A phenylalanine at the start of a helix marks one end of the binding site on this bacterial ferredoxin. From there, a strip of hydrophobic side chains runs along the target's helices, bordered by charged and polar residues. The binder is a 68-residue miniprotein that lays two helices against this surface.

Target sequence: MTNMTHAHSHPDTCFTCAEACERCVTACLEMGDQDSKHHDLTLCIQLCRDCADICTLCGRLDARGSQFSKQFMQLCADVCEACATECEKHADHHAHCKACAEACRRCAEECRQMAN

Starting binder: LQLSSEDRYVYAIALAVYRIYRRAARRRNTDGRIYRAVASFFRRMSDDESLDEEVRRLIRFLRRLLLA

Predicted complex (target, then binder):
């Protein structure tokens, strides 16, 4: 019981990050459909899409026990850090960007630790 | 062309990352971080002697397409 309720595997962190990135993309696109003089969400959307894809692949590789998982975690950490940096520029005004940045920072930290 | 199941999986992953790399290359002038991260990843994978040589050749080919 304790292992199932308190276990926090790395694939779960990766998939949680991918989910936060997808929610952020959707929220940013909904805001970008409105007439606004502040259309600087484009890079945030692009990085969140890339991060979601990379985090999904990273979680799958880790779950499979792939011998390439550590090399991919280095990539995942780099992408998550780039995404988090961009999302943080928007976190004060966009709750989904704040949540995404936090998930990306956690994922990057875990990936760095596991990649060695 | 016969690949092990692990090599086929790495091949599929490399192609998926390649598509991300293409998107990042289009915006490199505004943000190059993902572009550089993926380039570094392809370099590391192409040097990984545990991979089948056919997979390593594919990764090297993808890297050349991006540099051209």
């Amino acid at each position: 019981m304790t292992n199932m309720t308190h276990a926090h595997s790395h694939p779960d962190t990766c998939f949680t990050c991918a989910e936060a990135c997808e929610r952020c993309v959707t929220a940013c696109l909904e805001m970008g459909d409105q007439d606004s003089k502040h259309h600087d969400l484009t890079l945030c959307i692009q990085l969140c899409r890339d991060c979601a894809d990379i985090c999904t692949l990273c979680g799958r590789l880790d779950a499979r026990g792939s011998q390439f998982s550590k090399q991919f975690m280095q990539l995942c950490a780099d992408v998550c850090e780039a995404c988090a940096t961009e999302c943080e520029k928007h976190a004060d005004h966009h709750a989904h960007c704040k949540a995404c940045a936090e998930a990306c920072r956690r994922c990057a930290e875990e990936c760095r630790q596991m990649a060695n | 062309l016969q690949l092990s199941s692990e090599d086929r999986y790495v091949y599929a992953i490399a192609l998926a990352v390649y598509r991300i790399y293409r998107r990042a290359a289009r915006r490199r002038n505004t943000d190059g971080r993902i572009y550089r991260a993926v380039a570094s990843f392809f370099r590391r994978m192409s040097d990984d002697e545990s991979l089948d040589e056919e997979v390593r050749r594919l990764i090297r080919f993808l890297r050349r397409l991006l540099l051209a």

All structures and outcomes here are computed rather than measured, with each design judged at its predicted interface. Every step mutates the baseline, meaning the best design so far, and is compared with it.

Could F41→L, in the binder's second helix, give a tighter hold on the target? No, the predicted hold is much looser. The F41 ring rests against target Q71, F72 and L75, whereas the leucine variant cannot be placed reliably on the target. Leucine is still hydrophobic, so the likely loss is the ring's size and flat shape.

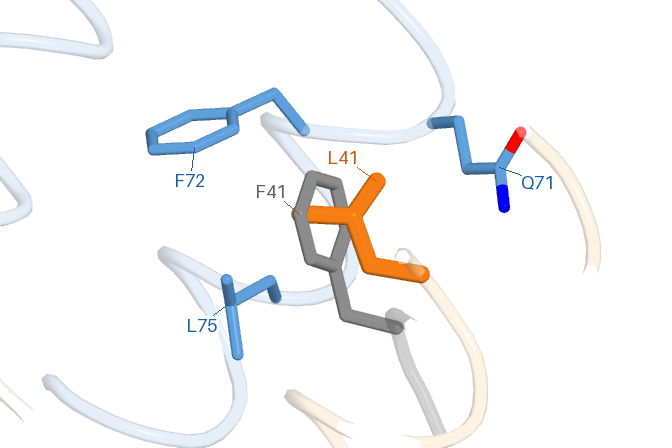
F41→L beside target Q71, F72 and L75, with the old side chain gray, the new one orange and the target's residues blue. Here and below, any dashes link polar atoms that lie close in one sampled model; the text counts only contacts that most of the models share.

Does R23→H, in the first helix, help or harm binding? It harms predicted binding badly. R23 forms salt bridges with target D50 and D53, despite lying near the target's positive R49. With histidine, the binder's position becomes uncertain. Being shorter and mostly uncharged, histidine is probably a poor partner for these aspartates.

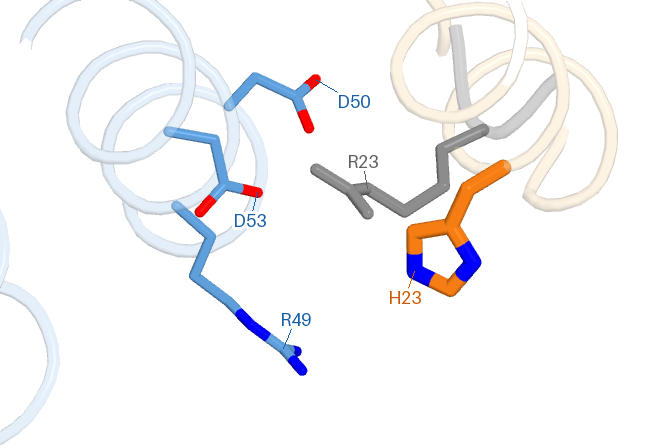
R23→H with target R49, D50 and D53.

Should E6→R, early in the first helix, be considered a downgrade from the baseline? No, it is predicted to be essentially a lateral move. E6 hydrogen-bonds to target S66 and touches F68, while arginine finds no lasting partner. The glutamate's contacts seem to add little, and the baseline keeps E6.

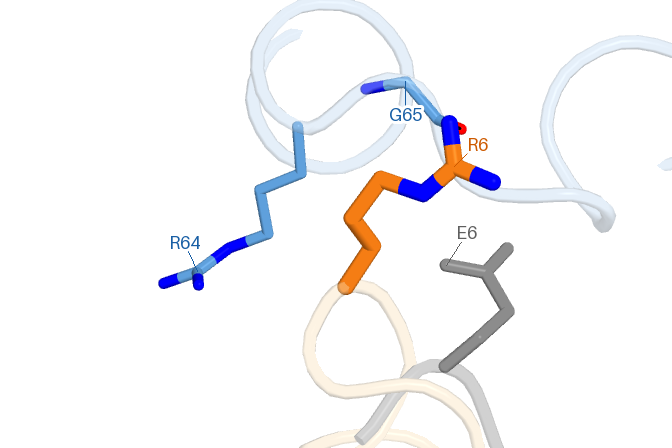
E6→R near target R64 and G65, with the old binder laid onto the new pose.

Is R23→M in the first helix, together with A37→E in the second, a favourable change? No, the pair is predicted to be strongly unfavourable, and no dependable complex emerges. Methionine cannot make the salt bridges of R23 with target D50 and D53. Glutamate brings a negative charge to where A37 sits against the target's acidic D78. Either mutation could be responsible, and this step cannot separate them.

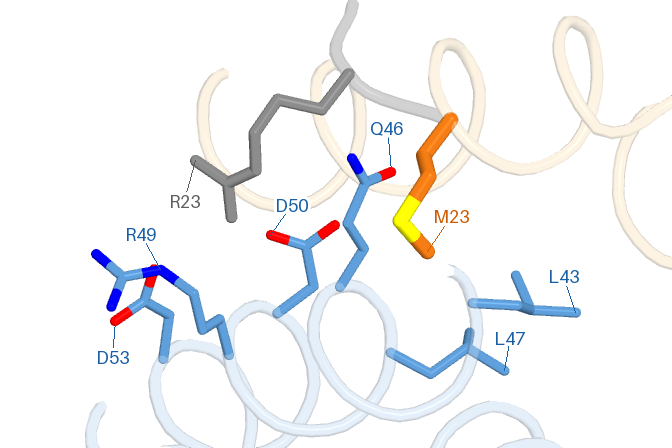
R23→M with target L43, Q46, L47, R49, D50 and D53.

Is it true that L51→Q, in the loop after the second helix, would leave binding unaffected? No, predicted binding drops sharply. Both leucine and glutamine lie against target F68. Elsewhere, binder R27 gains a hydrogen bond to target Q46, and binder I34 loses touch with target D50. These shifts do not clearly explain so large a drop, though a polar amide may cover the F68 ring less well than leucine does.

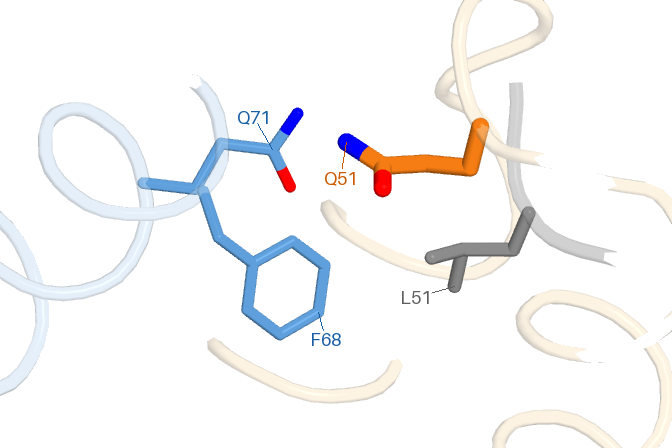
L51→Q with target F68 and Q71.

Could R44→E, in the second helix, tighten the binder's hold? No, the modelled hold is far looser. R44 lies along target Q74 and hydrogen-bonds to it, but the glutamate variant has no trustworthy docked position. Glutamate is shorter and lacks arginine's hydrogen-bond donors, and its charge may be unwelcome on a target helix that also carries D78.

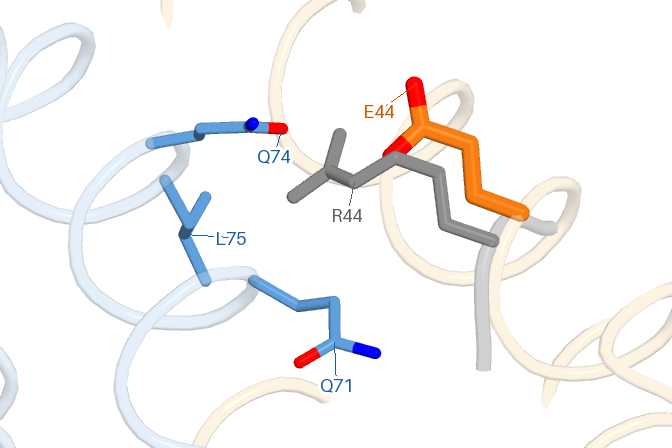
R44→E with target Q71, Q74 and L75.

Does E6→K help or harm the binder? Neither, really, according to the prediction. Like arginine, lysine gives up the contacts with target S66 and F68 and makes no persistent new ones. Both charge reversals are tolerated, which suggests a peripheral position. With nothing gained, E6 stays.

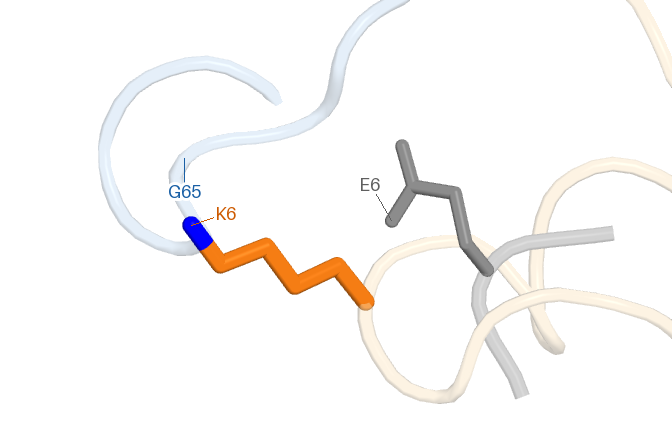
E6→K near target G65, with the old binder laid onto the new pose.

Is the variant with V17→E in the first helix and R33→E in the second a downgrade? Yes, a large predicted downgrade, with the binding arrangement left unresolved. V17 normally nestles against target F72 and L75, where burying a carboxylate should be costly. R33 touches target A82, on a stretch flanked by glutamates that could repel another acid. Both explanations are plausible, but neither mutation is tested alone.

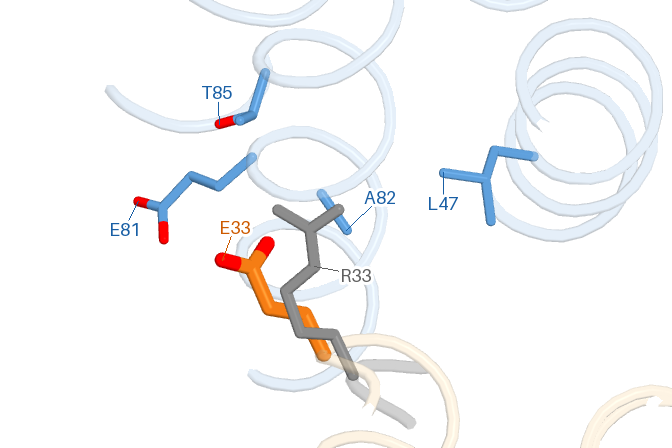
R33→E with target L47, E81, A82 and T85, the variant laid onto the earlier design's pose.

Would A37→R be a favourable change for binding the target? No, it is computed to be very unfavourable. The methyl group of A37 sits against target D78, so arginine might seem to offer a salt bridge, yet the variant finds no convincing fit. The helices may approach too closely here for a long side chain. That would also be consistent with the earlier variant containing A37→E.

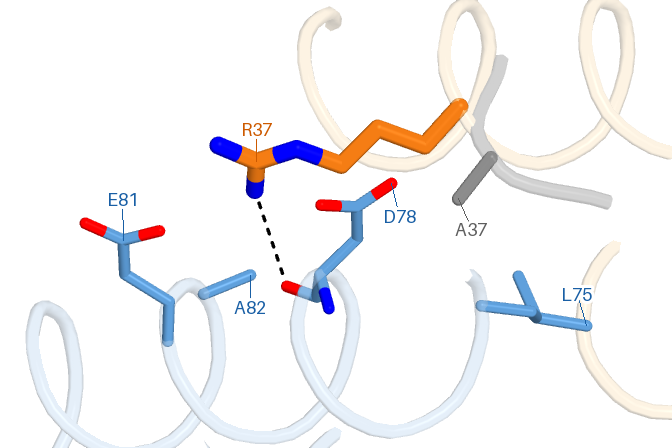
A37→R with target L75, D78, E81 and A82.

Would M45→S, in the second helix, leave binding unchanged? No, binding is expected to fall steeply. M45 reaches across target F68 and Q71, and with serine the modelled complex becomes unreliable. A short, polar side chain presumably leaves a gap where methionine supplies flexible hydrophobic cover.

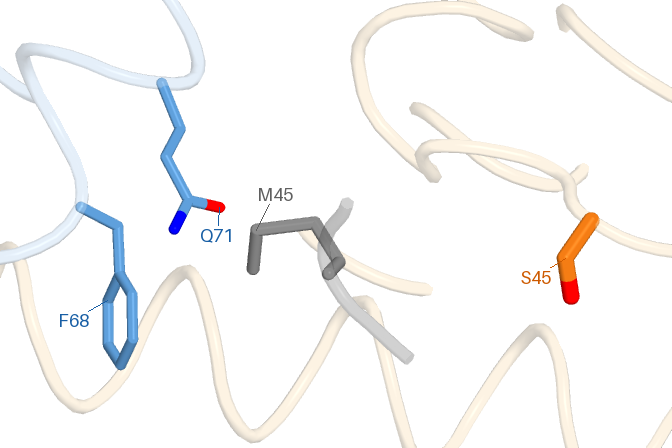
M45→S with target F68 and Q71, the variant laid onto the earlier design's pose.

Could I34→V, near the start of the second helix, give a tighter hold? Yes, the predicted hold is tighter. Isoleucine touches target L47, D50 and V79, while valine keeps D50 and V79 but no longer reaches L47. Losing a contact does not itself explain the gain. Perhaps valine, still branched and hydrophobic but one carbon smaller, settles more easily into this space. V34 joins the baseline.

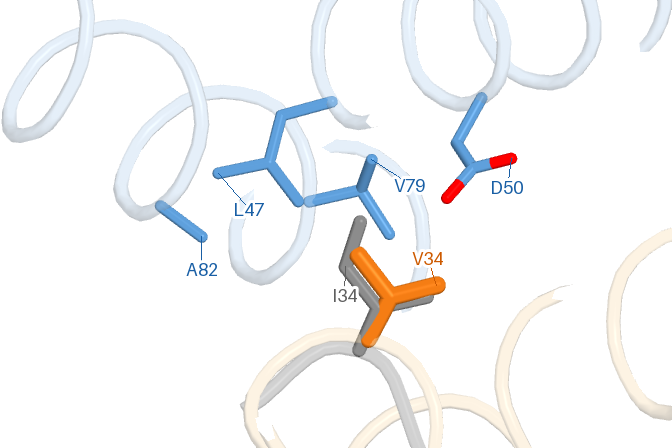
I34→V with target L47, D50, V79 and A82.

Does I20→N, in the first helix, help or harm binding? It does great harm in the prediction. I20 fits against target I54 and alongside D50 and D53, whereas the asparagine variant has no well-defined place on the target. Although the neighbours include acids, the position appears to need hydrophobic bulk. Asparagine also tends to destabilize helices.

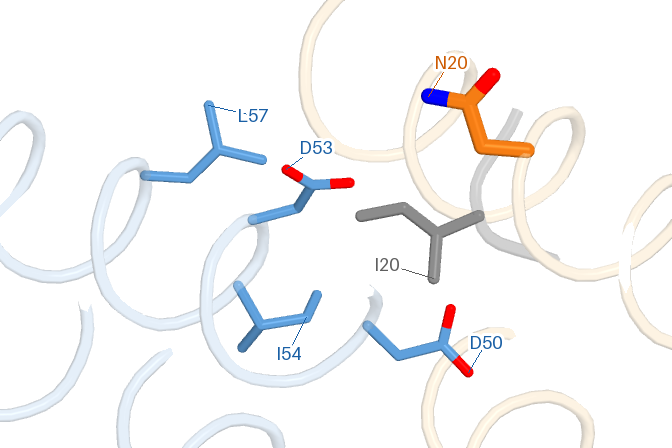
I20→N with target D50, D53, I54 and L57, the variant laid onto the earlier design's pose.

Should V38→T in the second helix, combined with S50→R in the following loop, count as a downgrade? No, it is a predicted upgrade. Residue 38 only grazes target L75, whether valine or threonine. S50 has no regular partner on the target, but R50 hydrogen-bonds to the backbone of Q67 and lies against Q67 and F68. Elsewhere, binder Y9 gains contact with target R60 and binder D48 with F68, while binder I13 loses L61.

Arginine's longer reach is an appealing explanation, but the mutations arrive together and neither can take the credit alone. Both enter the baseline alongside V34.

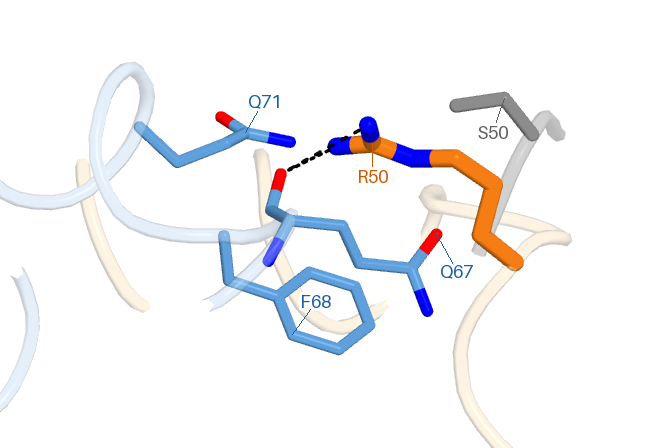
S50→R with target Q67, F68 and Q71.

Is F41→L a favourable change on this updated baseline? No, it is again predicted to be strongly unfavourable. Replacing the ring that meets target Q71, F72 and L75 once more leaves the binder without a credible placement. The mutations carried forward evidently do not make up for the loss of phenylalanine.

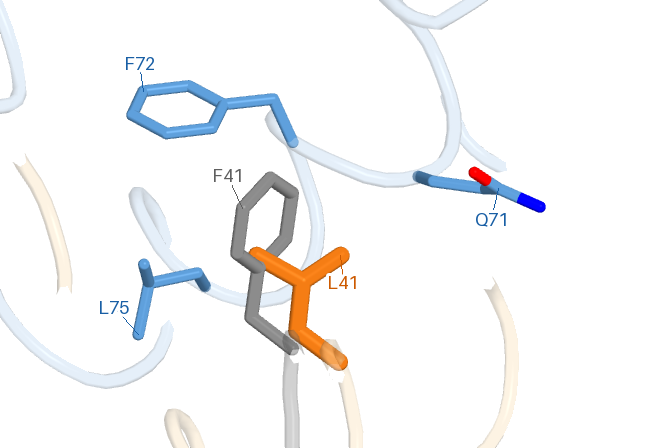
F41→L on the updated baseline, with target Q71, F72 and L75.

Is it true that R27→A, late in the first helix, would make no difference to binding? No, computed binding drops a long way. R27 runs alongside target Q46 and forms a salt bridge with D50. Alanine has neither the reach nor the charge for this, and how the variant docks is unclear. R23 alone appears insufficient to secure this acidic patch.

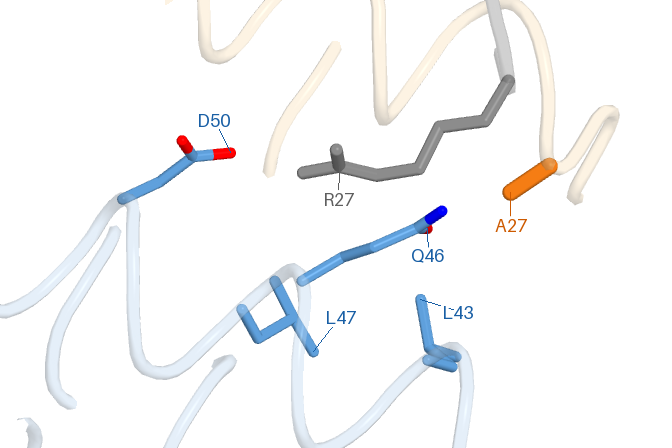
R27→A with target L43, Q46, L47 and D50.

Could D31→G, in the loop between the two helices, strengthen the binder's hold? No, the predicted hold is much weaker. D31 touches target L43, and glycine keeps no consistent contact. Binder R33 gains a hydrogen bond to target T85, but binder V34 slips away from target V79. Glycine may make the loop too flexible, or remove a side chain that steadies the start of the second helix.

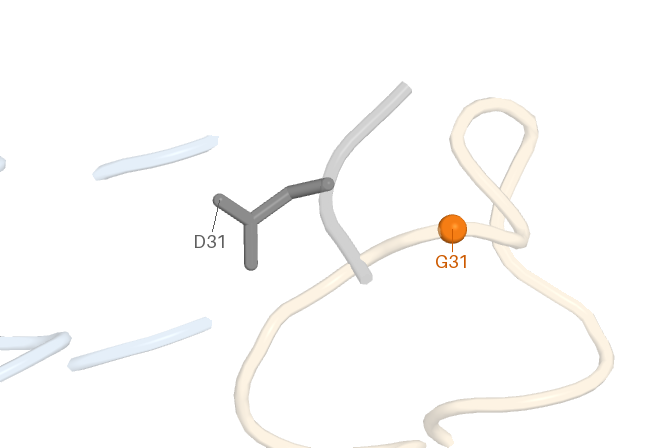
D31→G with the old binder laid onto the new pose and no target residue close enough to be drawn.

The best design overall carries I34→V, V38→T and S50→R. It is predicted to bind better than the starting design, and its interface is modelled with confidence.

Final binder: LQLSSEDRYVYAIALAVYRIYRRAARRRNTDGRVYRATASFFRRMSDDERLDEEVRRLIRFLRRLLLA

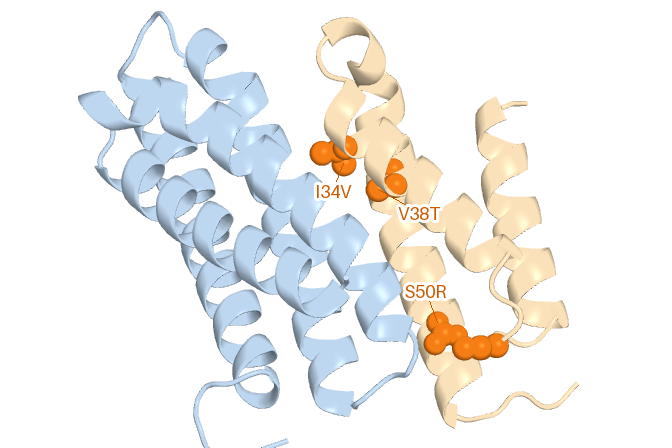
The whole final complex, with the target pale blue, the binder pale orange and the side chains that differ from the start as orange spheres.

Against this target, the predictions favor well-fitted hydrophobic side chains along the middle of the site. Binder position 41 prefers phenylalanine to leucine against target F72 and L75, and position 20 prefers isoleucine to asparagine beside target I54. Binder M45 and L51 cover target F68, and the polar replacements tried there fare badly. Binder Y9, V10, I13 and V17 extend this surface, though none is tested on its own.

Around that core, the predictions favor long, positive side chains: binder R23 and R27 at the target's D50 and D53 patch, and R44 hydrogen-bonding to target Q71 and Q74. Binder R50 reaches the backbone of target Q67, with its benefit seen only in combination with T38. Small residues suit the near end of the second helix, with valine at 34 and alanine at 37, while position 6 tolerates either charge.

The modelled results argue against putting polar groups in the hydrophobic core, removing the arginines at 23, 27 or 44, placing a long side chain at 37 even when its charge looks complementary, or replacing the loop's D31 with glycine.